Biochemist: A lone phenylalanine sits among the aliphatic and charged side chains of this site on molybdopterin-guanine dinucleotide biosynthesis protein B, from a Planctomycetaceae bacterium.

The target is: MTASEVNCDTNENSDRQPPRLHIVGRRNAGKTTLVCELISAIQDRGFRVATVKHTHHNHELDTPGKDSFQHRQAGAAAVGILSPQLTALFVPETRAESDEMRYRRFEQAFRDCDLIVVEGDLNTSAPRVEVWRSTVGERPYAVSDSDIRAVVSDE

The starting 85-residue minibinder is: DDEEVEFIRDGDDATVRITTDDPDGLFIVIVFDSRGDIVFVGIARPSRRDDDEVIYTVDAEWDADDDDEPVRVIAVNLNDDRRRR

This is the structural model for those sequences.
């Protein structure tokens, strides 16, 4: 529903996360394009949107050689960066924790947003919309996954 | 399957109406033109409750001069966790 303006000092078990919508699809199907269009359209209507990029690739997200990267290499359980314009948090993860539990890690950061748009994550129970185009050479996931709510194309 | 989605045109205005038995719905509505571009996004909220049905609506607006004709509407219930159903 609406974004909460409740002060954390008065927490009443209302650690609400905004609802999530997942944009899924095969490689090069147009996921990022649709996500960016959604961000623009939703914010033009006065709503605040947070996003998550879900990936299975083991990409390095920090900058090798920097202090924060060195902290993590030394074994820090979590590394935070505060800069004048950006806050970052790197938390090493294990495969024992489900992705659904991991979305909760953004709860505080996303508390003032109206919607979370996630790029990816085929295995979520949250609502999924597939982006598909004929050039990907394979059928949409929705052909064999009836829980996908819609298939959209920019063609 | 449980939702009926209607795109009701009145000239250059339209209403998206969603009829369902889910009283706790929160529907994001996305309207696409014939080129696949998004011409409207909105949140449909409850507007009427009858017996076993709830009707959710949102008024869709687009720029008829700049956008192509709307041809497709999707509505996604943001409160629907299908693994719990």
């Amino acid at each position: 529903m609406t974004a909460s303006e409740v002060n954390c000092d008065t927490n009443e078990n209302s650690d609400r996360q905004p609802p999530r919508l997942h944009i899924v699809g095969r490689r090069n199907a147009g996921k990022t394009t649709l996500v960016c269009e959604l961000i623009s359209a939703i914010q033009d209507r006065g709503f605040r949107v947070a996003t998550v990029k879900h990936t299975h690739h083991n990409h390095e997200l920090d900058t090798p050689g920097k202090d924060s990267f060195q902290h993590r290499q030394a074994g820090a359980a979590a590394v935070g960066i505060l800069s004048p314009q950006l806050t970052a948090l790197f938390v090493p993860e294990t495969r024992a924790e489900s992705d659904e539990m991991r979305y909760r890690r953004f709860e505080q950061a996303f508390r003032d947003c109206d919607l979370i748009v996630v790029e990816g994550d085929l295995n979520t129970s949250a609502p999924r919309v597939e982006v598909w185009r004929s050039t990907v050479g394979e059928r949409p996931y929705a052909v064999s996954d009836s829980d996908i709510r819609a298939v959209v194309s920019d063609e | 399957d449980d939702e009926e989605v209607e795109f009701i045109r009145d000239g250059d205005d339209a209403t998206v109406r969603i009829t369902t038995d889910d009283p706790d719905g929160l529907f994001i509505v996305i309207v696409f033109d014939s080129r696949g571009d998004i011409v409207f996004v909105g949140i449909a909220r409850p507007s009427r409750r009858d017996d076993d049905e709830v009707i959710y609506t949102v008024d869709a607006e687009w720029d008829a001069d700049d956008d192509d004709e709307p041809v497709r509407v999707i509505a996604v219930n943001l409160n629907d966790d299908r693994r719990r159903r």

Structural biologist: All the structures and binding effects are computed rather than measured, so they may be mistaken.

Biochemist: The binder's I74, on strand 7, rests against target V129 and A150. Does I74->V enhance predicted affinity?

Structural biologist: Yes, and this design becomes the parent sequence. Valine keeps only A150, and the pose shifts, bringing binder L26 onto target P19 and binder L78 onto target L21. The smaller side chain may let the binder settle better.

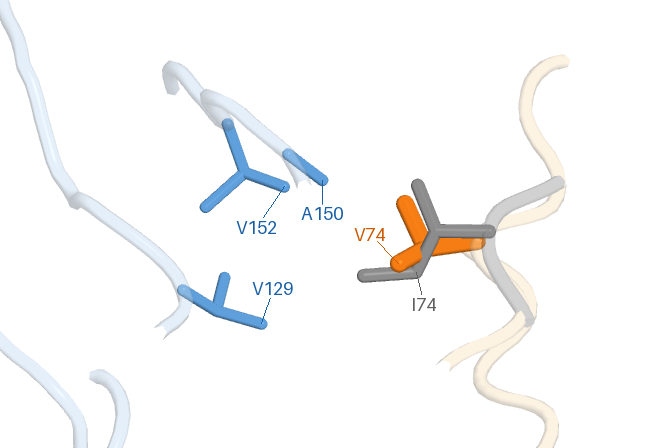
I74->V beside target V129, A150 and V152, with the old side chain gray, the new one orange and target residues blue. Here and below, any dashes link polar atoms that lie close in one sampled model; only those that persist from model to model count as bonds in the text.

Biochemist: Binder loop residue D37 lies near the like charge of target E37. In which direction does D37->R push binding?

Structural biologist: Upward in the prediction, so the swap is kept. Arginine forms a salt bridge with E37, probably turning repulsion into attraction.

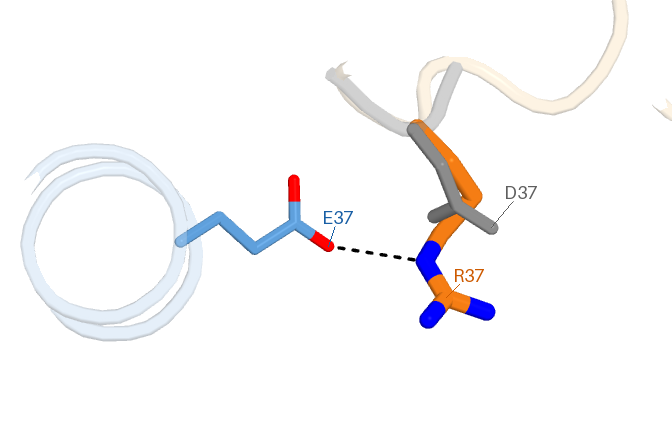
D37->R beside target E37.

Biochemist: Binder V39, on strand 4, has no stable contact. What follows from V39->I?

Structural biologist: Decline, as modelled, so valine stays. Isoleucine just grazes target R45, which doesn't explain the loss.

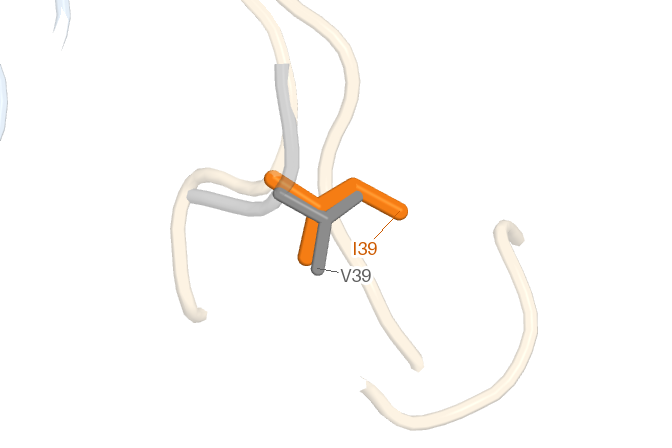
V39->I, with no target residue near enough to draw.

Biochemist: Binder V74 touches target A150. Does V74->L improve on the parent sequence?

Structural biologist: No, predicted binding is greatly diminished, with no reliable pose. Valine and isoleucine both branch at the beta carbon, so this strand position may need that shape.

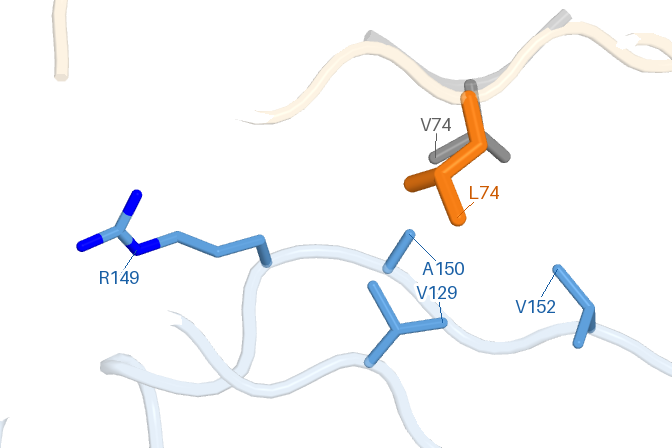
V74->L laid onto the earlier pose, near target V129, A150 and V152.

Biochemist: Binder loop residue L78 nestles against target P19 and L21. Which way does L78->Q move binding?

Structural biologist: Sharply downward in the prediction, and the binder has no convincing placement. A polar amide probably suits this greasy patch poorly.

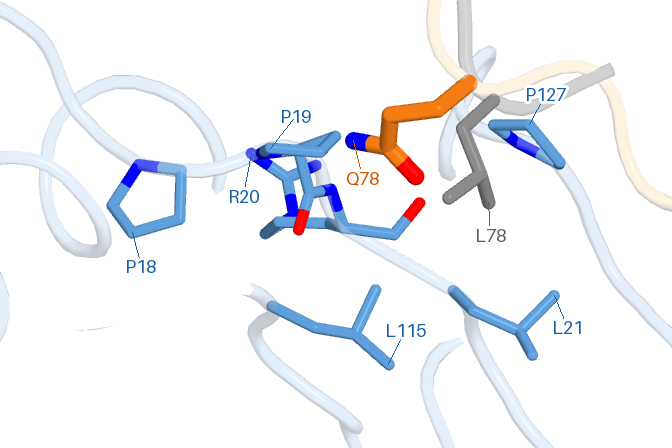
L78->Q laid onto the earlier pose, near target P19, L21 and L115.

Biochemist: Binder loop residue R82 pairs with target D147 and lies against the like-charged R149. What is the consequence of R82->Q?

Structural biologist: Essentially none is predicted, so arginine stays. Glutamine only brushes target S125 and D147, and binder R83 leaves S125. Losing both an attraction and a repulsion may even out.

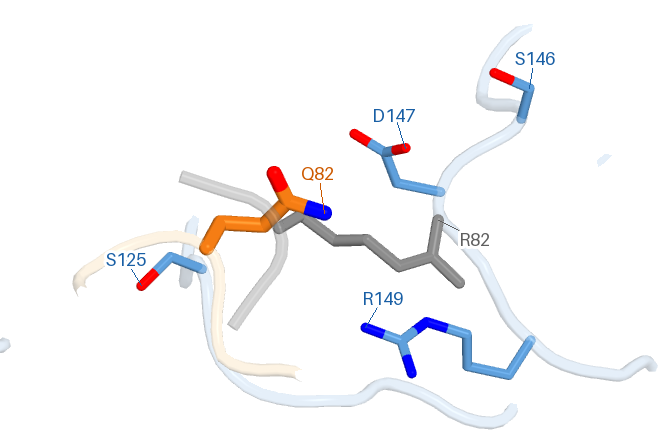
R82->Q near target S125, D147 and R149.

Biochemist: Does R82->F, replacing that same partner of target D147, enhance affinity?

Structural biologist: No, expected affinity is much diminished, and the pose is uncertain. Since glutamine is tolerated, the bulky hydrophobic ring is a likelier cause than the lost charge.

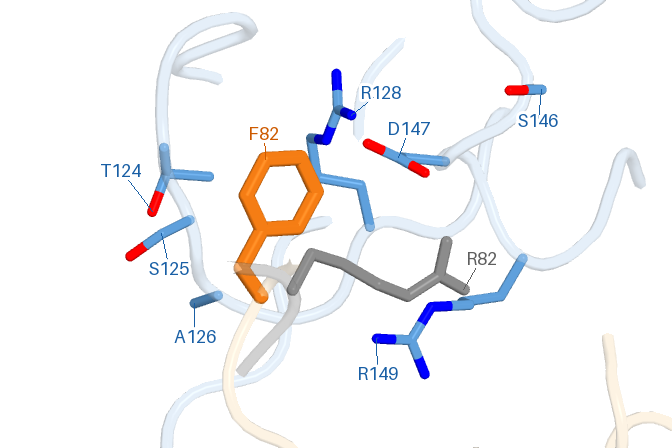
R82->F near target S125, R128, D147 and R149.

Biochemist: Binder G42, on strand 4, makes no lasting contact. Where does G42->D push binding?

Structural biologist: Upward, as computed, giving a new parent sequence. Aspartate forms a salt bridge with target R45, the likely source of the gain. Binder I43 also reaches target F47, while binder L26 leaves target P19.

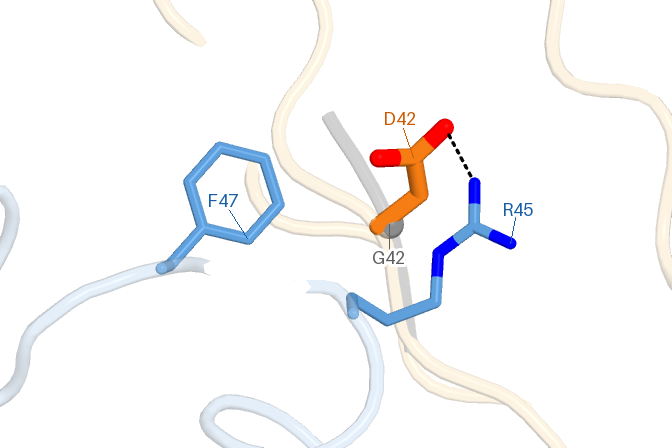
G42->D beside target R45 and F47.

Biochemist: Binder I30, on strand 3, leans on target L38. What is the effect of I30->M?

Structural biologist: None to speak of in the prediction, so isoleucine stays. Methionine covers L38 too, apparently an adequate substitute, though binder L78 loses target L21.

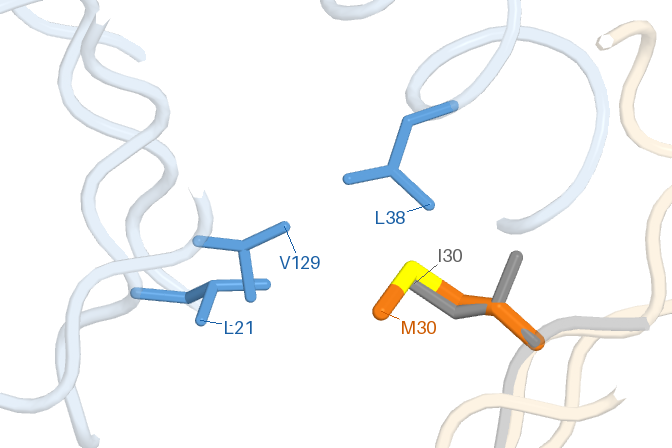
I30->M near target L21, L38 and V129.

Biochemist: Binder I43 touches target F47, binder R72 hydrogen-bonds to the target's V151 backbone, and binder R83 holds target S125, while binder D68 has no regular partner. Does I43->F + D68->S + R72->Q + R83->S enhance affinity?

Structural biologist: Yes, predicted affinity is enhanced, and all four enter the parent sequence. F43 spans target F47 and L115, Q72 keeps the hydrogen bond, S68 stays free and S83 only skims S125. Binder D81 and R82 gain contacts with target S125 and T124, respectively. The ring may fill the hydrophobic patch better, but no swap can be credited alone.

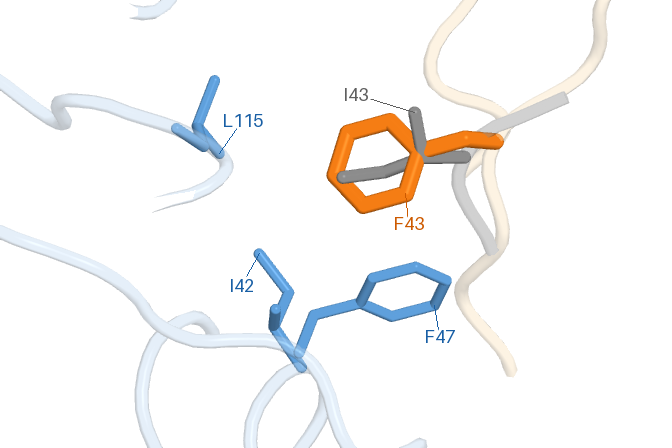
I43->F beside target I42, F47 and L115.

Biochemist: Binder P46 sits in a loop without a consistent contact. Which way does P46->R push binding?

Structural biologist: Nowhere; predicted binding stays put and proline remains. Arginine finds no partner either, which is probably why.

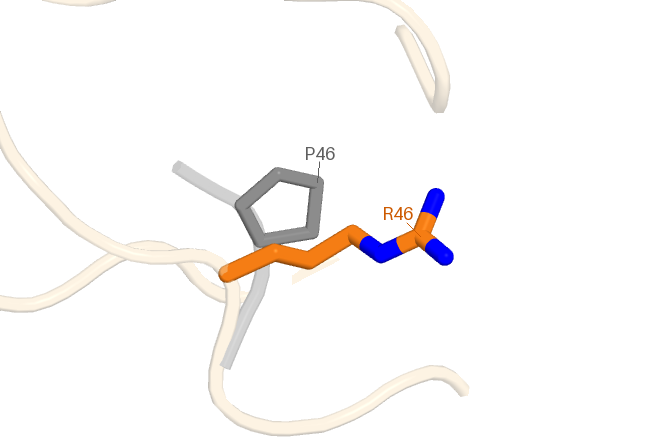
P46->R, with no target residue near enough to draw.

Biochemist: Binder I38 lies on target L34, E37 and L38, and binder L78 on target P19, L21 and L115. Binder D42 and R85 pair with target R45 and D147, respectively. What comes of I38->Y + D42->Q + L78->W + R85->E?

Structural biologist: A steep predicted decline, with no trustworthy pose. Larger rings may crowd both patches while two salt bridges are forfeited, but these causes can't be separated.

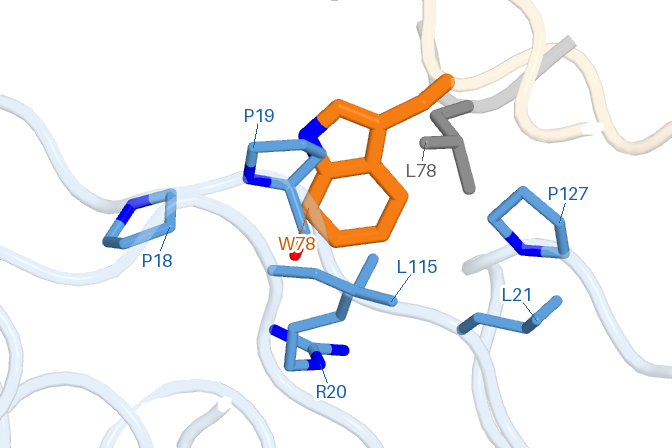
L78->W laid onto the earlier pose, near target P19, L21 and L115.

Biochemist: Binder F43 covers target F47 and L115. Does F43->W enhance affinity?

Structural biologist: No, modelled affinity is comparable, so phenylalanine stays. Tryptophan adds target I42, suggesting room for a larger ring but little reward.

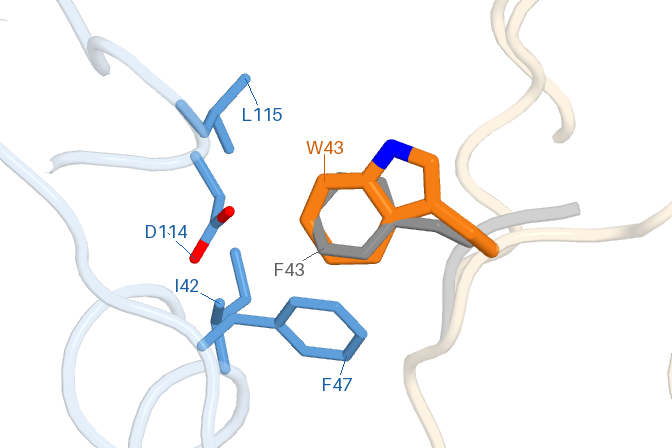
F43->W beside target I42, F47 and L115.

Biochemist: Besides that F43 contact, binder R35 grazes target S153 and D154, binder F40 meets target R45, and binder D81 hydrogen-bonds to target S125. Where does R35->K + F40->Q + F43->L + D81->E send binding?

Structural biologist: Far downward, by prediction. Q40 scarcely reaches R45 and L43 loses target L115, while K35 brushes D154 and E81 keeps S125. Binder I38 also loses its backbone hydrogen bond to target E37. Removing two aromatic rings plausibly costs most, though neither swap is isolated.

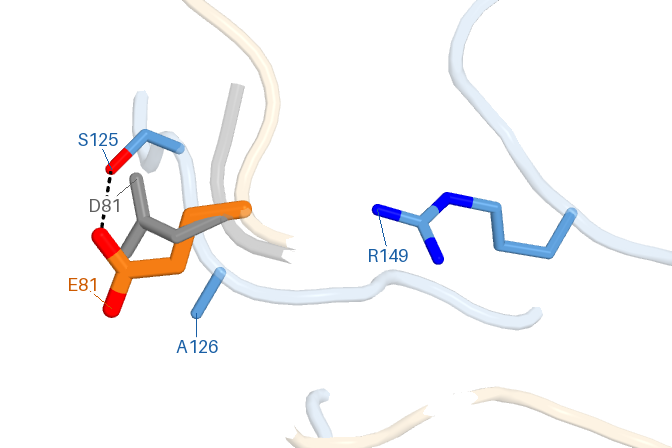
D81->E near target S125, A126 and R149.

Biochemist: Binder I28, on strand 3, contacts target L21. What is the consequence of I28->L?

Structural biologist: About none, as computed, and it isn't kept. Leucine lightly touches target L21 and L115, and binder V76 loses target R149. The exact fit here seems forgiving.

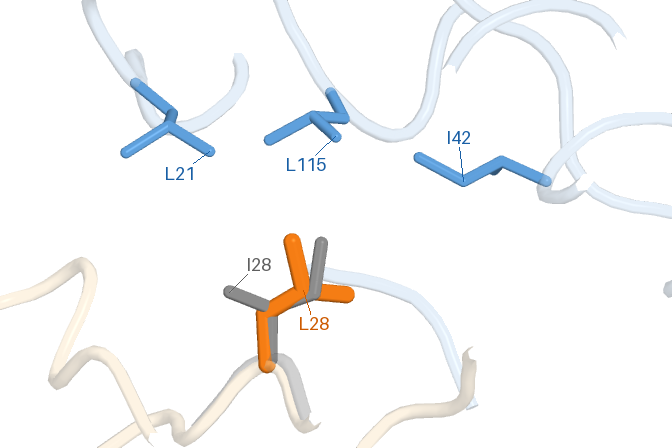
I28->L near target L21, I42 and L115.

Biochemist: Binder L78 still sits against target P19, L21 and L115. Does L78->D enhance affinity?

Structural biologist: No, predicted affinity falls greatly. The pose shifts, aspartate pairs with target R16, and binder F32 and I38 lose target L34. New contacts elsewhere don't compensate. As with glutamine, the patch seems to need a hydrophobic partner.

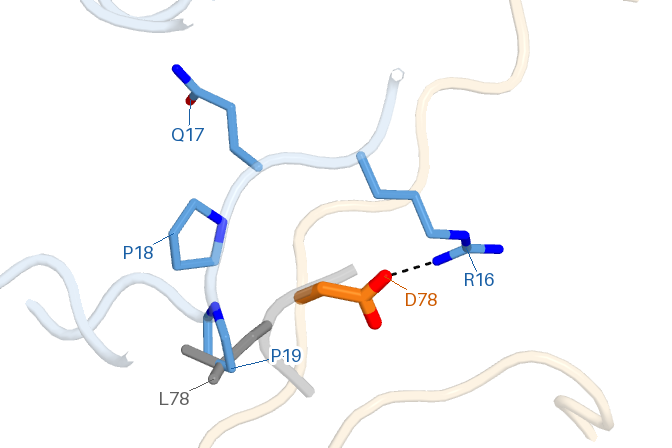
L78->D with the old binder laid onto the new pose, near target R16, P18 and P19.

Biochemist: Binder loop residue R35 skims target S153 and D154. In which direction does R35->N push binding?

Structural biologist: Nowhere much in the prediction, so the parent sequence stands. Asparagine just reaches D154, and such marginal contacts probably contribute little.

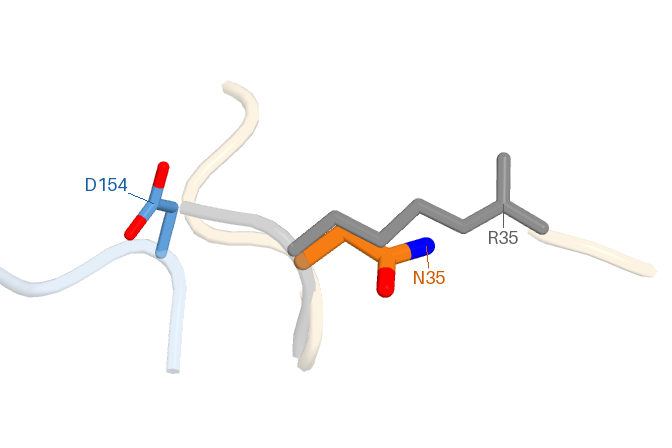
R35->N beside target D154.

Biochemist: Binder G36 brushes target E37, S153 and D154, while binder V39, S47 and N79 lack firm contacts. What follows from G36->A + V39->I + S47->T + N79->Y?

Structural biologist: No clear change is predicted, and none is kept. A36 settles on target D154 and Y79 on target P19, while I39 and T47 stay free. Binder R82 trades target T124 and S125 for R149. Gains may offset losses, since V39->I alone is unfavorable in an earlier parent sequence.

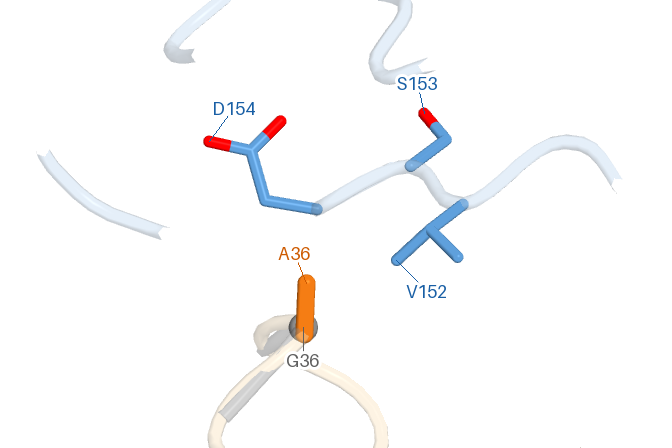
G36->A beside target V152, S153 and D154.

Biochemist: Binder V41, on strand 4, touches target A41 and I42, and its backbone hydrogen-bonds to target R45. Does V41->A enhance affinity?

Structural biologist: No, expected affinity is comparable, so valine stays. Alanine retains only I42, and binder L78 loses target L115. Binder I28 now reaches target I42, perhaps compensating.

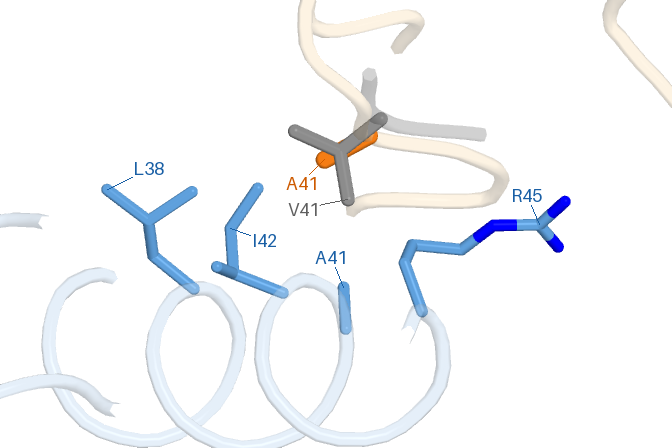
V41->A near target A41, I42 and R45.

Biochemist: Which design comes out best overall?

Structural biologist: The one carrying D37->R + G42->D + I43->F + D68->S + R72->Q + I74->V + R83->S. Its interface is confidently modelled, and it is predicted to bind far better than the start.

Its sequence is: DDEEVEFIRDGDDATVRITTDDPDGLFIVIVFDSRGRIVFVDFARPSRRDDDEVIYTVDAEWDADDDSEPVQVVAVNLNDDRSRR

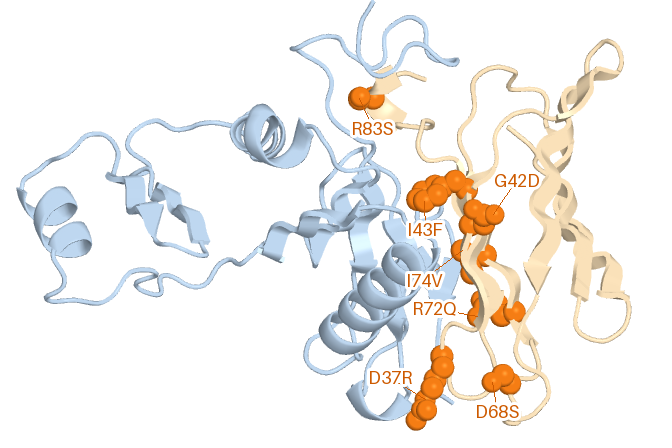
The final complex, with the target pale blue, the binder pale orange and side chains that differ from the start as orange spheres.

Biochemist: What does this target want from a binder?

Structural biologist: The predictions favor hydrophobic contacts of the proper shape. That means leucine at binder position 78 against target P19, L21 and L115, and a small, beta-branched valine at 74 against target A150. Aromatic rings at binder 40 and 43, facing target R45 and F47, and isoleucine at 38 along the target helix also look useful, though that evidence comes largely from combined swaps.

Around these, the predictions favor complementary charge: aspartate at binder 42 for target R45, and arginine over aspartate at 37 near target E37, although that second salt bridge isn't evident in the final complex. They disfavor polar side chains at binder 78, leucine at 74, phenylalanine at 82 and, on its own, isoleucine at 39.